Target, a NifU N-terminal domain-containing protein of the NIF FeS cluster assembly system from Mycoplasmopsis (possibly a single domain of it): MSYNDAEKRDIIMSHYLKPKFKNLNLEEMGVEKFGESCSDYLKFSYQVENNTIKNLIFNGNGCAFFLASTDLLCEKLNSMTIEQSQQFIEVYEKFLQGIEITEDEKTTLGKLAVFDNVKKHHNRLNCCTMLTKPLKNELFNK

Starting design, a 66-residue minibinder: ESYRFHIELLRERVRELRRRGGSREEIVDAIREFIEVFDMFDDPGDPEFREMVREVREIFREEVLQ

Here is the predicted structure of the unmutated complex.
């Protein structure tokens, strides 16, 4: 279950240029996060119904890795329970850091596995965790 | 083929940015990021890659310099 370089490029570019979960009308009540470099900006909102994440959407601007990873994360996290999302985010962040994960865990990442070379592009690691950092604070800090 | 599909998506995004009053800098950044991502994964010596870069520069001329 690995993607070649052309597949990784295509997946990143498609979700960068035409994200499915980006909503330009995201209202004032969304959670905001600013990037360390001042170039990335994230606003997102979600609902929790029966311990399940619903309607997770975002707006913002930044690099291709930020927009693509955020869109793909929204696609995966929607309809997960809080516990499922916690497990998934843990696996994803270990993967980005180069910490070994199992083949089954890599399969659950799906298209997010395209970010396996992010350490070679040092400034992109923070872009790929722009959503996960505040979401963990919102959902798991209780 | 993959290049042409993504070049058309870039053109749509640049036009959307213009319609929303996006700054010239936002448009330039989108174009630069497009080329940079392809450069990370593709061979710059490939004739198809070079043609993609020429087409993207034409988008810049059409949408930014106008």
């Amino acid at each position: 279950m690995s993607y070649n370089d052309a597949e990784k490029r295509d997946i990143i570019m498609s979700h960068y240029l035409k994200p499915k979960f980006k909503n330009l009308n995201l209202e004032e009540m969304g959670v905001e996060k600013f990037g360390e470099s001042c170039s990335d900006y994230l606003k997102f909102s979600y609902q929790v119904e029966n311990n399940t994440i619903k309607n997770l959407i975002f707006n913002g601007n930044g690099c291709a890795f930020f927009l693509a990873s955020t869109d793909l994360l929204c696609e995966k996290l929607n309809s997960m329970t809080i516990e499922q999302s916690q497990q998934f985010i843990e696996v994803y962040e270990k993967f980005l850091q180069g910490i070994e994960i199992t083949e089954d865990e890599k399969t659950t990442l799906g298209k997010l596995a395209v970010f396996d070379n992010v350490k070679k592009h040092h400034n992109r690691l923070n872009c790929c965790t722009m959503l996960t950092k505040p979401l963990k604070n919102e959902l798991f800090n209780k | 083929e993959s290049y042409r599909f993504h070049i058309e998506l870039l053109r749509e995004r640049v036009r959307e940015l213009r319609r929303r009053g996006g700054s010239r800098e936002e448009i330039v950044d989108a174009i630069r990021e497009f080329i940079e991502v392809f450069d990370m994964f593709d061979d710059p010596g490939d004739p198809e890659f070079r043609e993609m870069v020429r087409e993207v520069r034409e988008i810049f001329r059409e949408e930014v310099l106008q």

The site centered on the target's helical stretch from D5 to L17, together with nearby C63, A64, F65, H121 and R124. The binder met it with two helices. Helix 1 ran past target D10, M13, S14, L17 and K18, while helix 2 reached from target Y16 and C63 across to R9 and F65. All the structures and binding effects here came from computation, not experiment.

Each step mutated the best design so far, which I call the parent.

## Step 1: F5Q

Binder F5, in helix 1, only grazed target S14. The binder bearing F5Q was predicted to engage the target about as tightly as the parent did. Q5 made no lasting contact, so the ring had probably contributed little. The parent was kept.

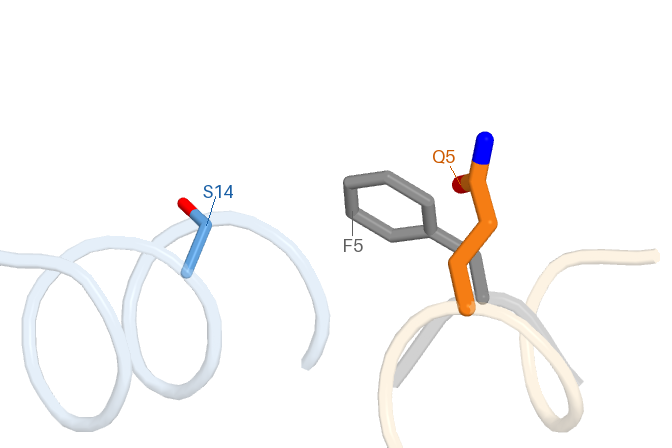
F5Q beside target S14, with the old side chain in gray, the new one in orange and target residues in blue. Only one of the repeated predictions is pictured each time, with dashes for its possible hydrogen bonds; the text counts only contacts that most of the models share.

## Step 2: F5L

The same ring, at the edge of target S14, was replaced with leucine. Versus the parent, the F5L variant was probably an equally good binder. L5 also found no regular partner. With polar and aliphatic replacements both tolerated, this position looked peripheral, and F5 stayed.

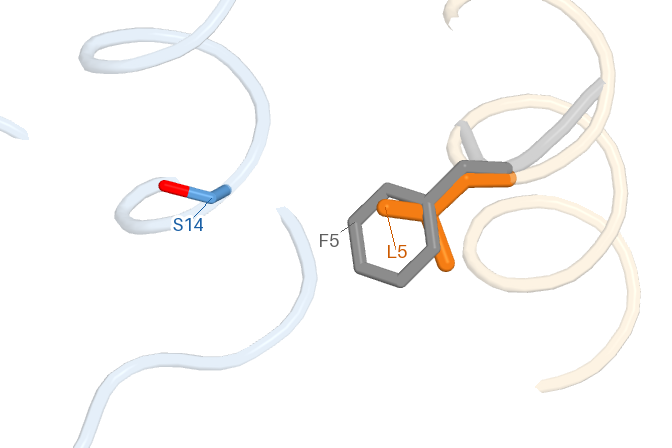
F5L and target S14.

## Step 3: F38D

Binder F38, in helix 2, lay against target R9 and M13. I'd call F38D a predicted loser for binding the target. D38 still touched both residues and added a salt bridge to R9. Elsewhere, binder H6, V37 and the A30 backbone gained contacts, while binder S2 lost its hydrogen bond to target D10. The contacts alone didn't explain the drop, though stripping water from a carboxylate beside a methionine may have cost more than the salt bridge repaid. The mutation was dropped.

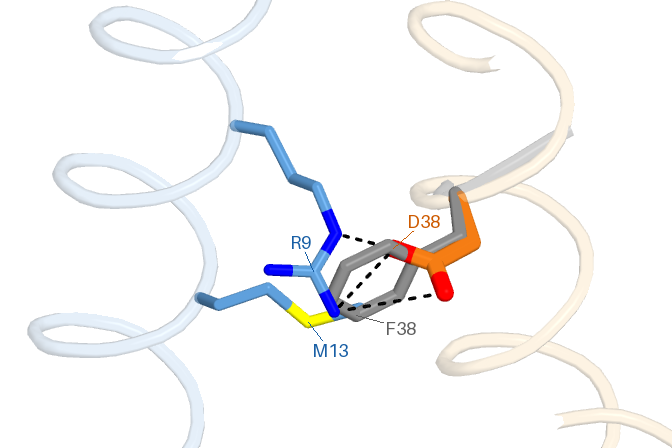
F38D with target R9 and M13.

## Step 4: E16D

Binder E16, in helix 1, brushed target L24. The binder bearing E16D was expected to hold the target about as tightly as the parent did. The shorter acid made no consistent contact, suggesting that the original touch mattered little. The parent stood.

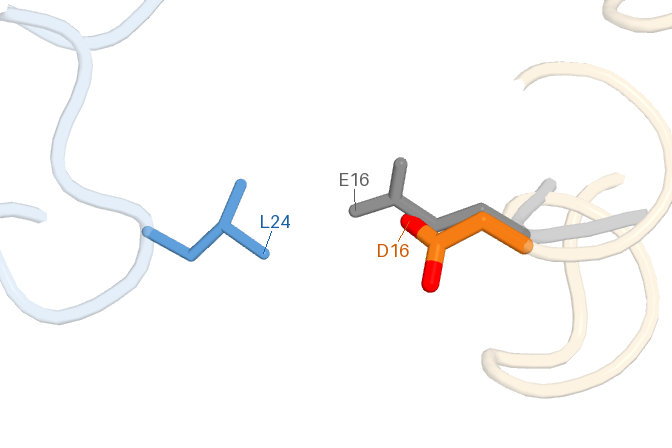
E16D near target L24.

## Step 5: F38E and M40E

Both mutations were in helix 2, where F38 covered target R9 and M13, and M40 rested against target F65, H121 and R124. Versus the parent, this variant was probably a much weaker binder.

E38 formed a salt bridge with target R9 and kept M13. E40 paired with target R124 but left F65 and H121, and binder E33 and E36 both lost their own salt bridges to R124. The new acid may simply have displaced existing partners while giving up nonpolar contact. The two mutations could not be judged separately, and neither was kept.

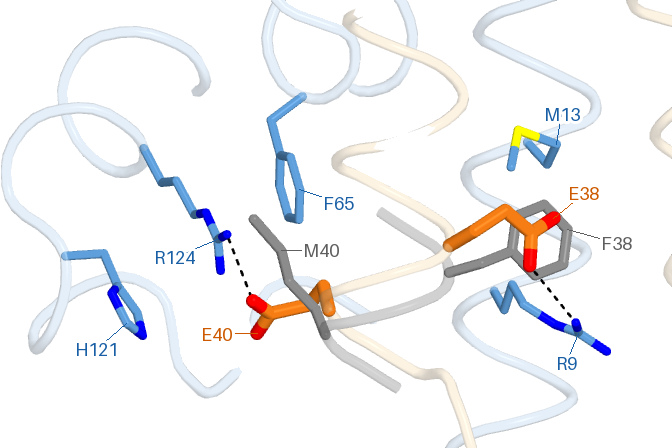
M40E and F38E with target R9, M13, F65, H121 and R124.

## Step 6: L10Q and F34L

Binder L10, in helix 1, lightly touched target L17, and F34, in helix 2, sat against target M13 and L17. I'd call this pair a heavy loser for predicted binding. Q10 had no stable contact, and L34 reached only M13. Both positions had let go of L17, so poorer coverage of that leucine was a plausible cause, although either mutation could have been responsible. Both were discarded.

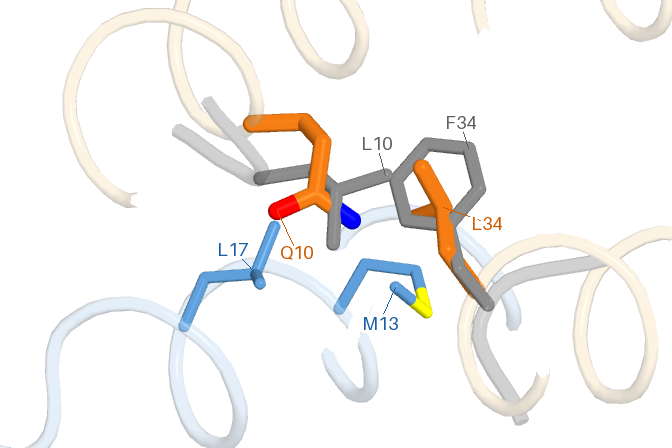
F34L and L10Q with target M13 and L17.

## Step 7: F41S

Binder F41, in helix 2, nestled among target D5, K8, R9, I12 and F65. The binder bearing F41S was predicted to engage the target far less tightly than the parent did. It could not be placed reliably on the target, so there were no new contacts to read. The ring had probably served as an anchor, filling a space lined by I12, F65 and the hydrocarbon stems of the charged residues. Serine would be much too small for that job. F41 stayed.

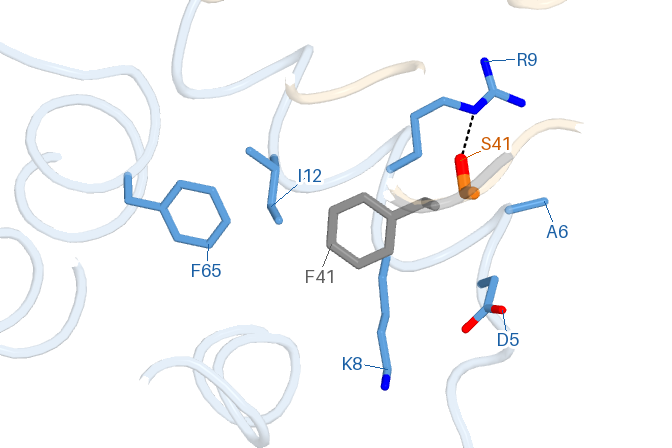
F41S among target D5, A6, K8, R9, I12 and F65.

## Step 8: H6V

Binder H6, in helix 1, touched target D10 and M13 and hydrogen-bonded to S14 and the D10 backbone. Versus the parent, the H6V variant was probably the stronger binder.

V6 kept the contacts with D10 and M13 without either hydrogen bond. Binder L9 gained target S14, while binder S2 lost its bond to target D10 and F38 lost M13. A compact nonpolar side chain may have suited the methionine better and let helix 1 settle in. Hydrogen bonds that merely replace those to water often gain little. H6V went into the parent.

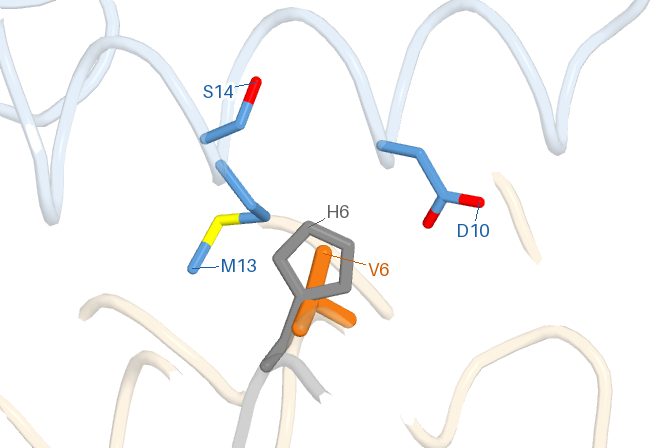
H6V with target D10, M13 and S14.

## Step 9: E33Q and F38Q

Binder E33, in helix 2, touched target Y16, C63 and A64, hydrogen-bonded to the A64 backbone and formed a salt bridge with R124. F38 now leaned only on target R9. I'd call the pair neutral for predicted binding.

Q33 lost the salt bridge but kept Y16, C63 and the backbone hydrogen bond, and Q38 hydrogen-bonded to R9. The binder's N-terminal end gained contacts with target R9 and D10, while binder L10 and F34 slipped off target L17. Neither the charge at 33 nor the ring at 38 appeared essential, though gains may have masked losses. The parent was unchanged.

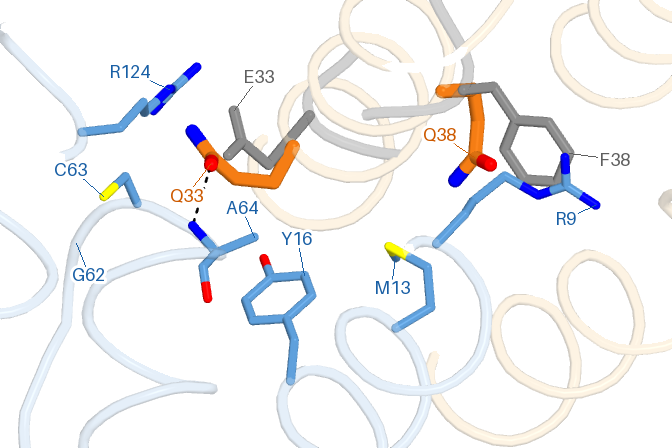
E33Q and F38Q with target R9, M13, Y16, G62, C63, A64 and R124.

## Step 10: E33I

This time E33, with its links to target Y16, C63, A64 and R124, was mutated alone. The binder bearing E33I was predicted to grip the target far less tightly than the parent did.

I33 touched Y16 and A64 but lost C63, the backbone hydrogen bond and the salt bridge. Binder E36 also lost its bridge to R124. Since glutamine had been tolerated in step 9, the likelier need was a polar tip able to reach the A64 backbone, which isoleucine lacks. E33 was retained.

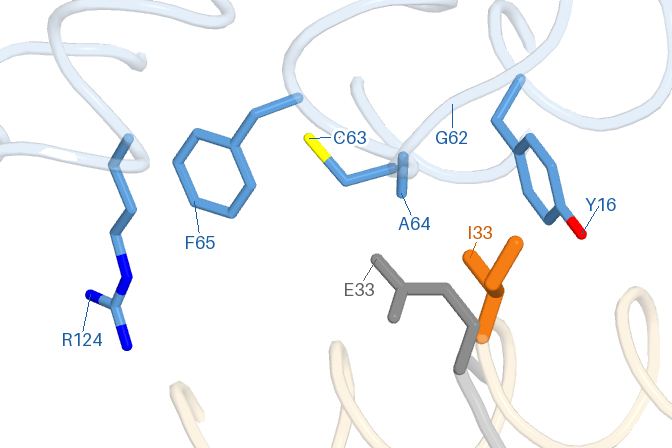
E33I with target Y16, G62, C63, A64, F65 and R124.

## Step 11: F34Y and F38L

In helix 2, F34 spanned target M13 and L17, and F38 lay along target R9. Versus the parent, this variant was probably a far weaker binder.

L38 kept R9, but Y34 held only M13. Binder E33 lost its packing against target A64, F41 lost F65 and D42 lost R9, despite new contacts from binder V37 and M52. The tyrosine hydroxyl may have fitted this nonpolar patch badly and nudged the helix, but L38 could equally have shared the blame. Neither was carried forward.

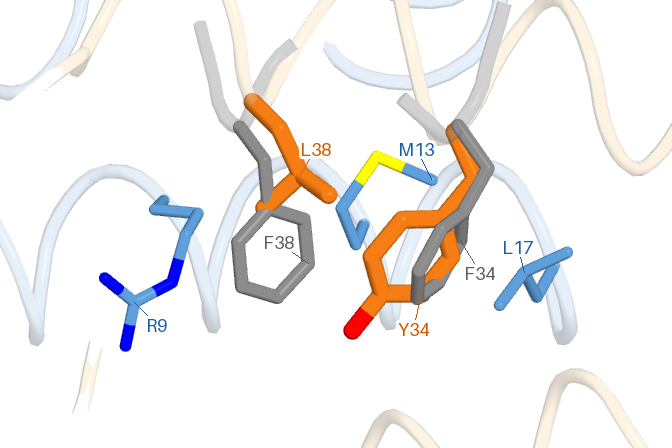
F34Y and F38L with target R9, M13 and L17.

## Step 12: E36L

Binder E36, in helix 2, formed a salt bridge with target R124. I'd call E36L neutral for modelled binding. L36 only skimmed the arginine. The bridge was apparently dispensable, perhaps because binder E33 already offered R124 a partner. The parent remained.

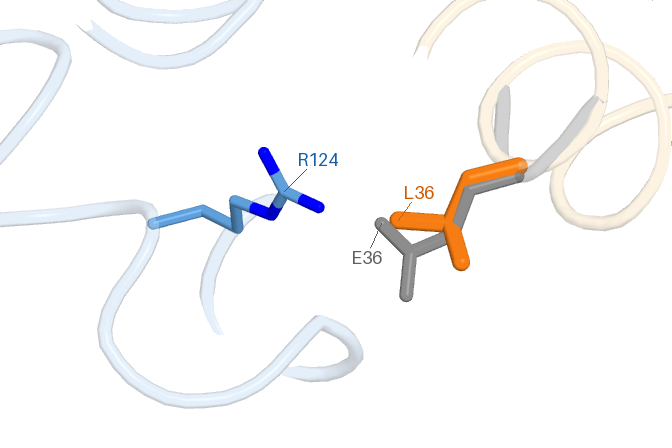
E36L beside target R124.

## Step 13: L9Y

Binder L9, in helix 1, fitted against target S14, L17 and K18. The binder bearing L9Y was expected to engage the target much less tightly than the parent did. No trustworthy bound arrangement emerged. My inference is that the larger, rigid ring had no room where leucine had fitted. L9 stayed.

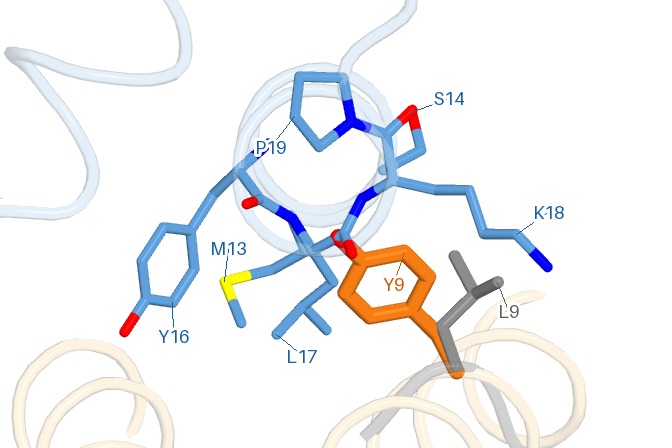
The L9Y variant laid onto the earlier design's pose, with target M13, S14, Y16, L17, K18 and P19.

## Step 14: A30V

Binder A30, in helix 2, made glancing contact with target Y16. Versus the parent, the A30V variant was probably the tighter binder. V30 lightly touched both Y16 and L17. Binder S2 regained its hydrogen bond to target D10, and M40 lost contact with target R124. A little extra nonpolar bulk may have filled a gap, though such faint contacts only partly explained the gain. A30V joined the parent.

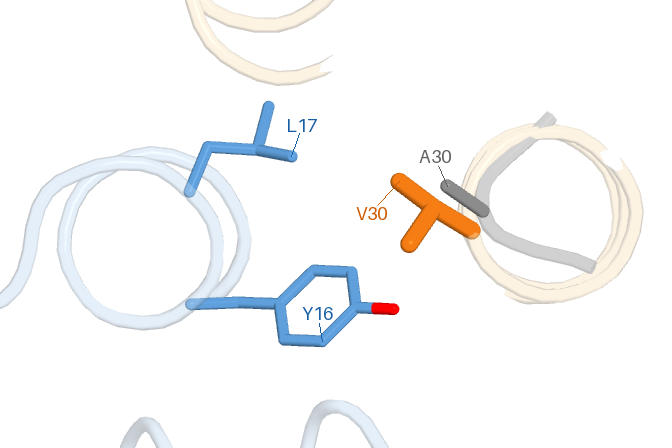
A30V with target Y16 and L17.

## Step 15: D29Y and F38N

Binder D29, in helix 2, just reached target Y16, and F38 rested on target R9. I'd call this pair a predicted winner for binding the target.

Y29 lay against target G62 and hydrogen-bonded to the C63 backbone, while N38 stayed on R9. Binder E1 picked up target A6, Y3 met R9, and S2 traded its bond to D10 for a backbone bond to R9. Glycine leaves room for a ring to approach the main chain, so Y29 plausibly extended the interface, but its share could not be separated from that of N38. Both were carried forward.

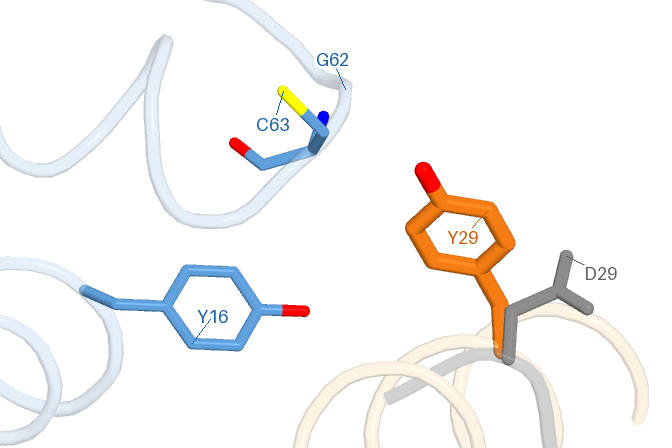
D29Y with target Y16, G62 and C63.

## Step 16: R13A

Binder R13, in helix 1, lay against target L17, with its positive charge close to target K22. The binder bearing R13A was predicted to engage the target far less tightly than the parent did. It adopted a different pose, with A13 against target M13 and Y16. The arginine's long stem may have covered L17 and held the helix in position, outweighing any repulsion from K22. R13 was kept.

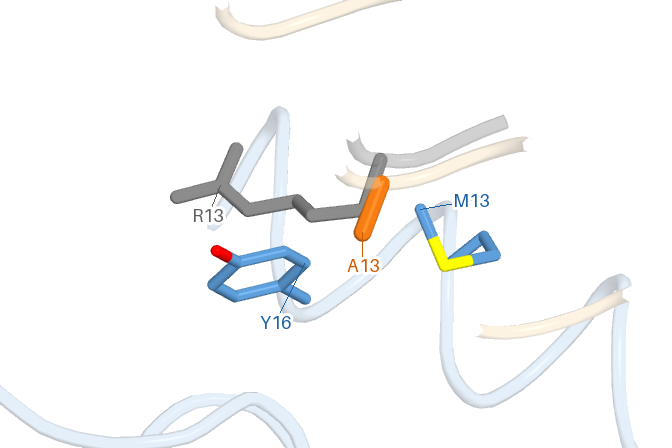
R13A with target M13 and Y16, showing the old binder laid onto the new pose.

## The resulting design

The best design overall came from step 15: ESYRFVIELLRERVRELRRRGGSREEIVYVIREFIEVNDMFDDPGDPEFREMVREVREIFREEVLQ

It carried H6V, D29Y, A30V and F38N. Its predicted binding was far better than that of the start, and its interface was modelled with confidence.

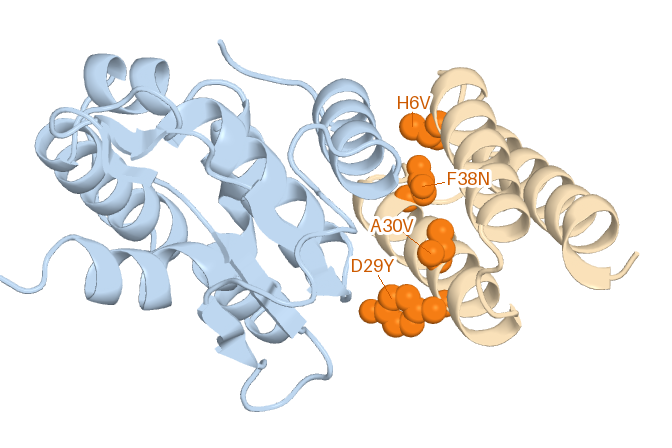
The whole final complex, with the target in pale blue, the binder in pale orange and the side chains that differ from the start as orange spheres.

## What this target wanted

The predictions favored well-fitted nonpolar coverage of the target's helix: a large ring at binder 41 beside target R9 and I12, leucine at 9 against target S14, L17 and K18, a long side chain at 13 over target L17, and valine at 6 and 30. Binder L10, F34 and M40 also looked worth keeping, though each was changed only as part of a pair.

Along the target's G62 to A64 segment, the predictions favored side chains that could hydrogen-bond to the backbone: glutamate or perhaps glutamine at binder 33, and tyrosine at 29, which was tested only with N38. Binder 38 accepted neutral amides in paired mutations, while positions 5, 16 and 36 tolerated the replacements tried.

The changes to avoid were shrinking binder 41 or 13, putting a bulky ring at 9, and removing the polar tip at 33. Adding acids at 38 or 40 to reach the target's arginines also looked unwise, since those variants made their salt bridges and were still predicted to bind more weakly.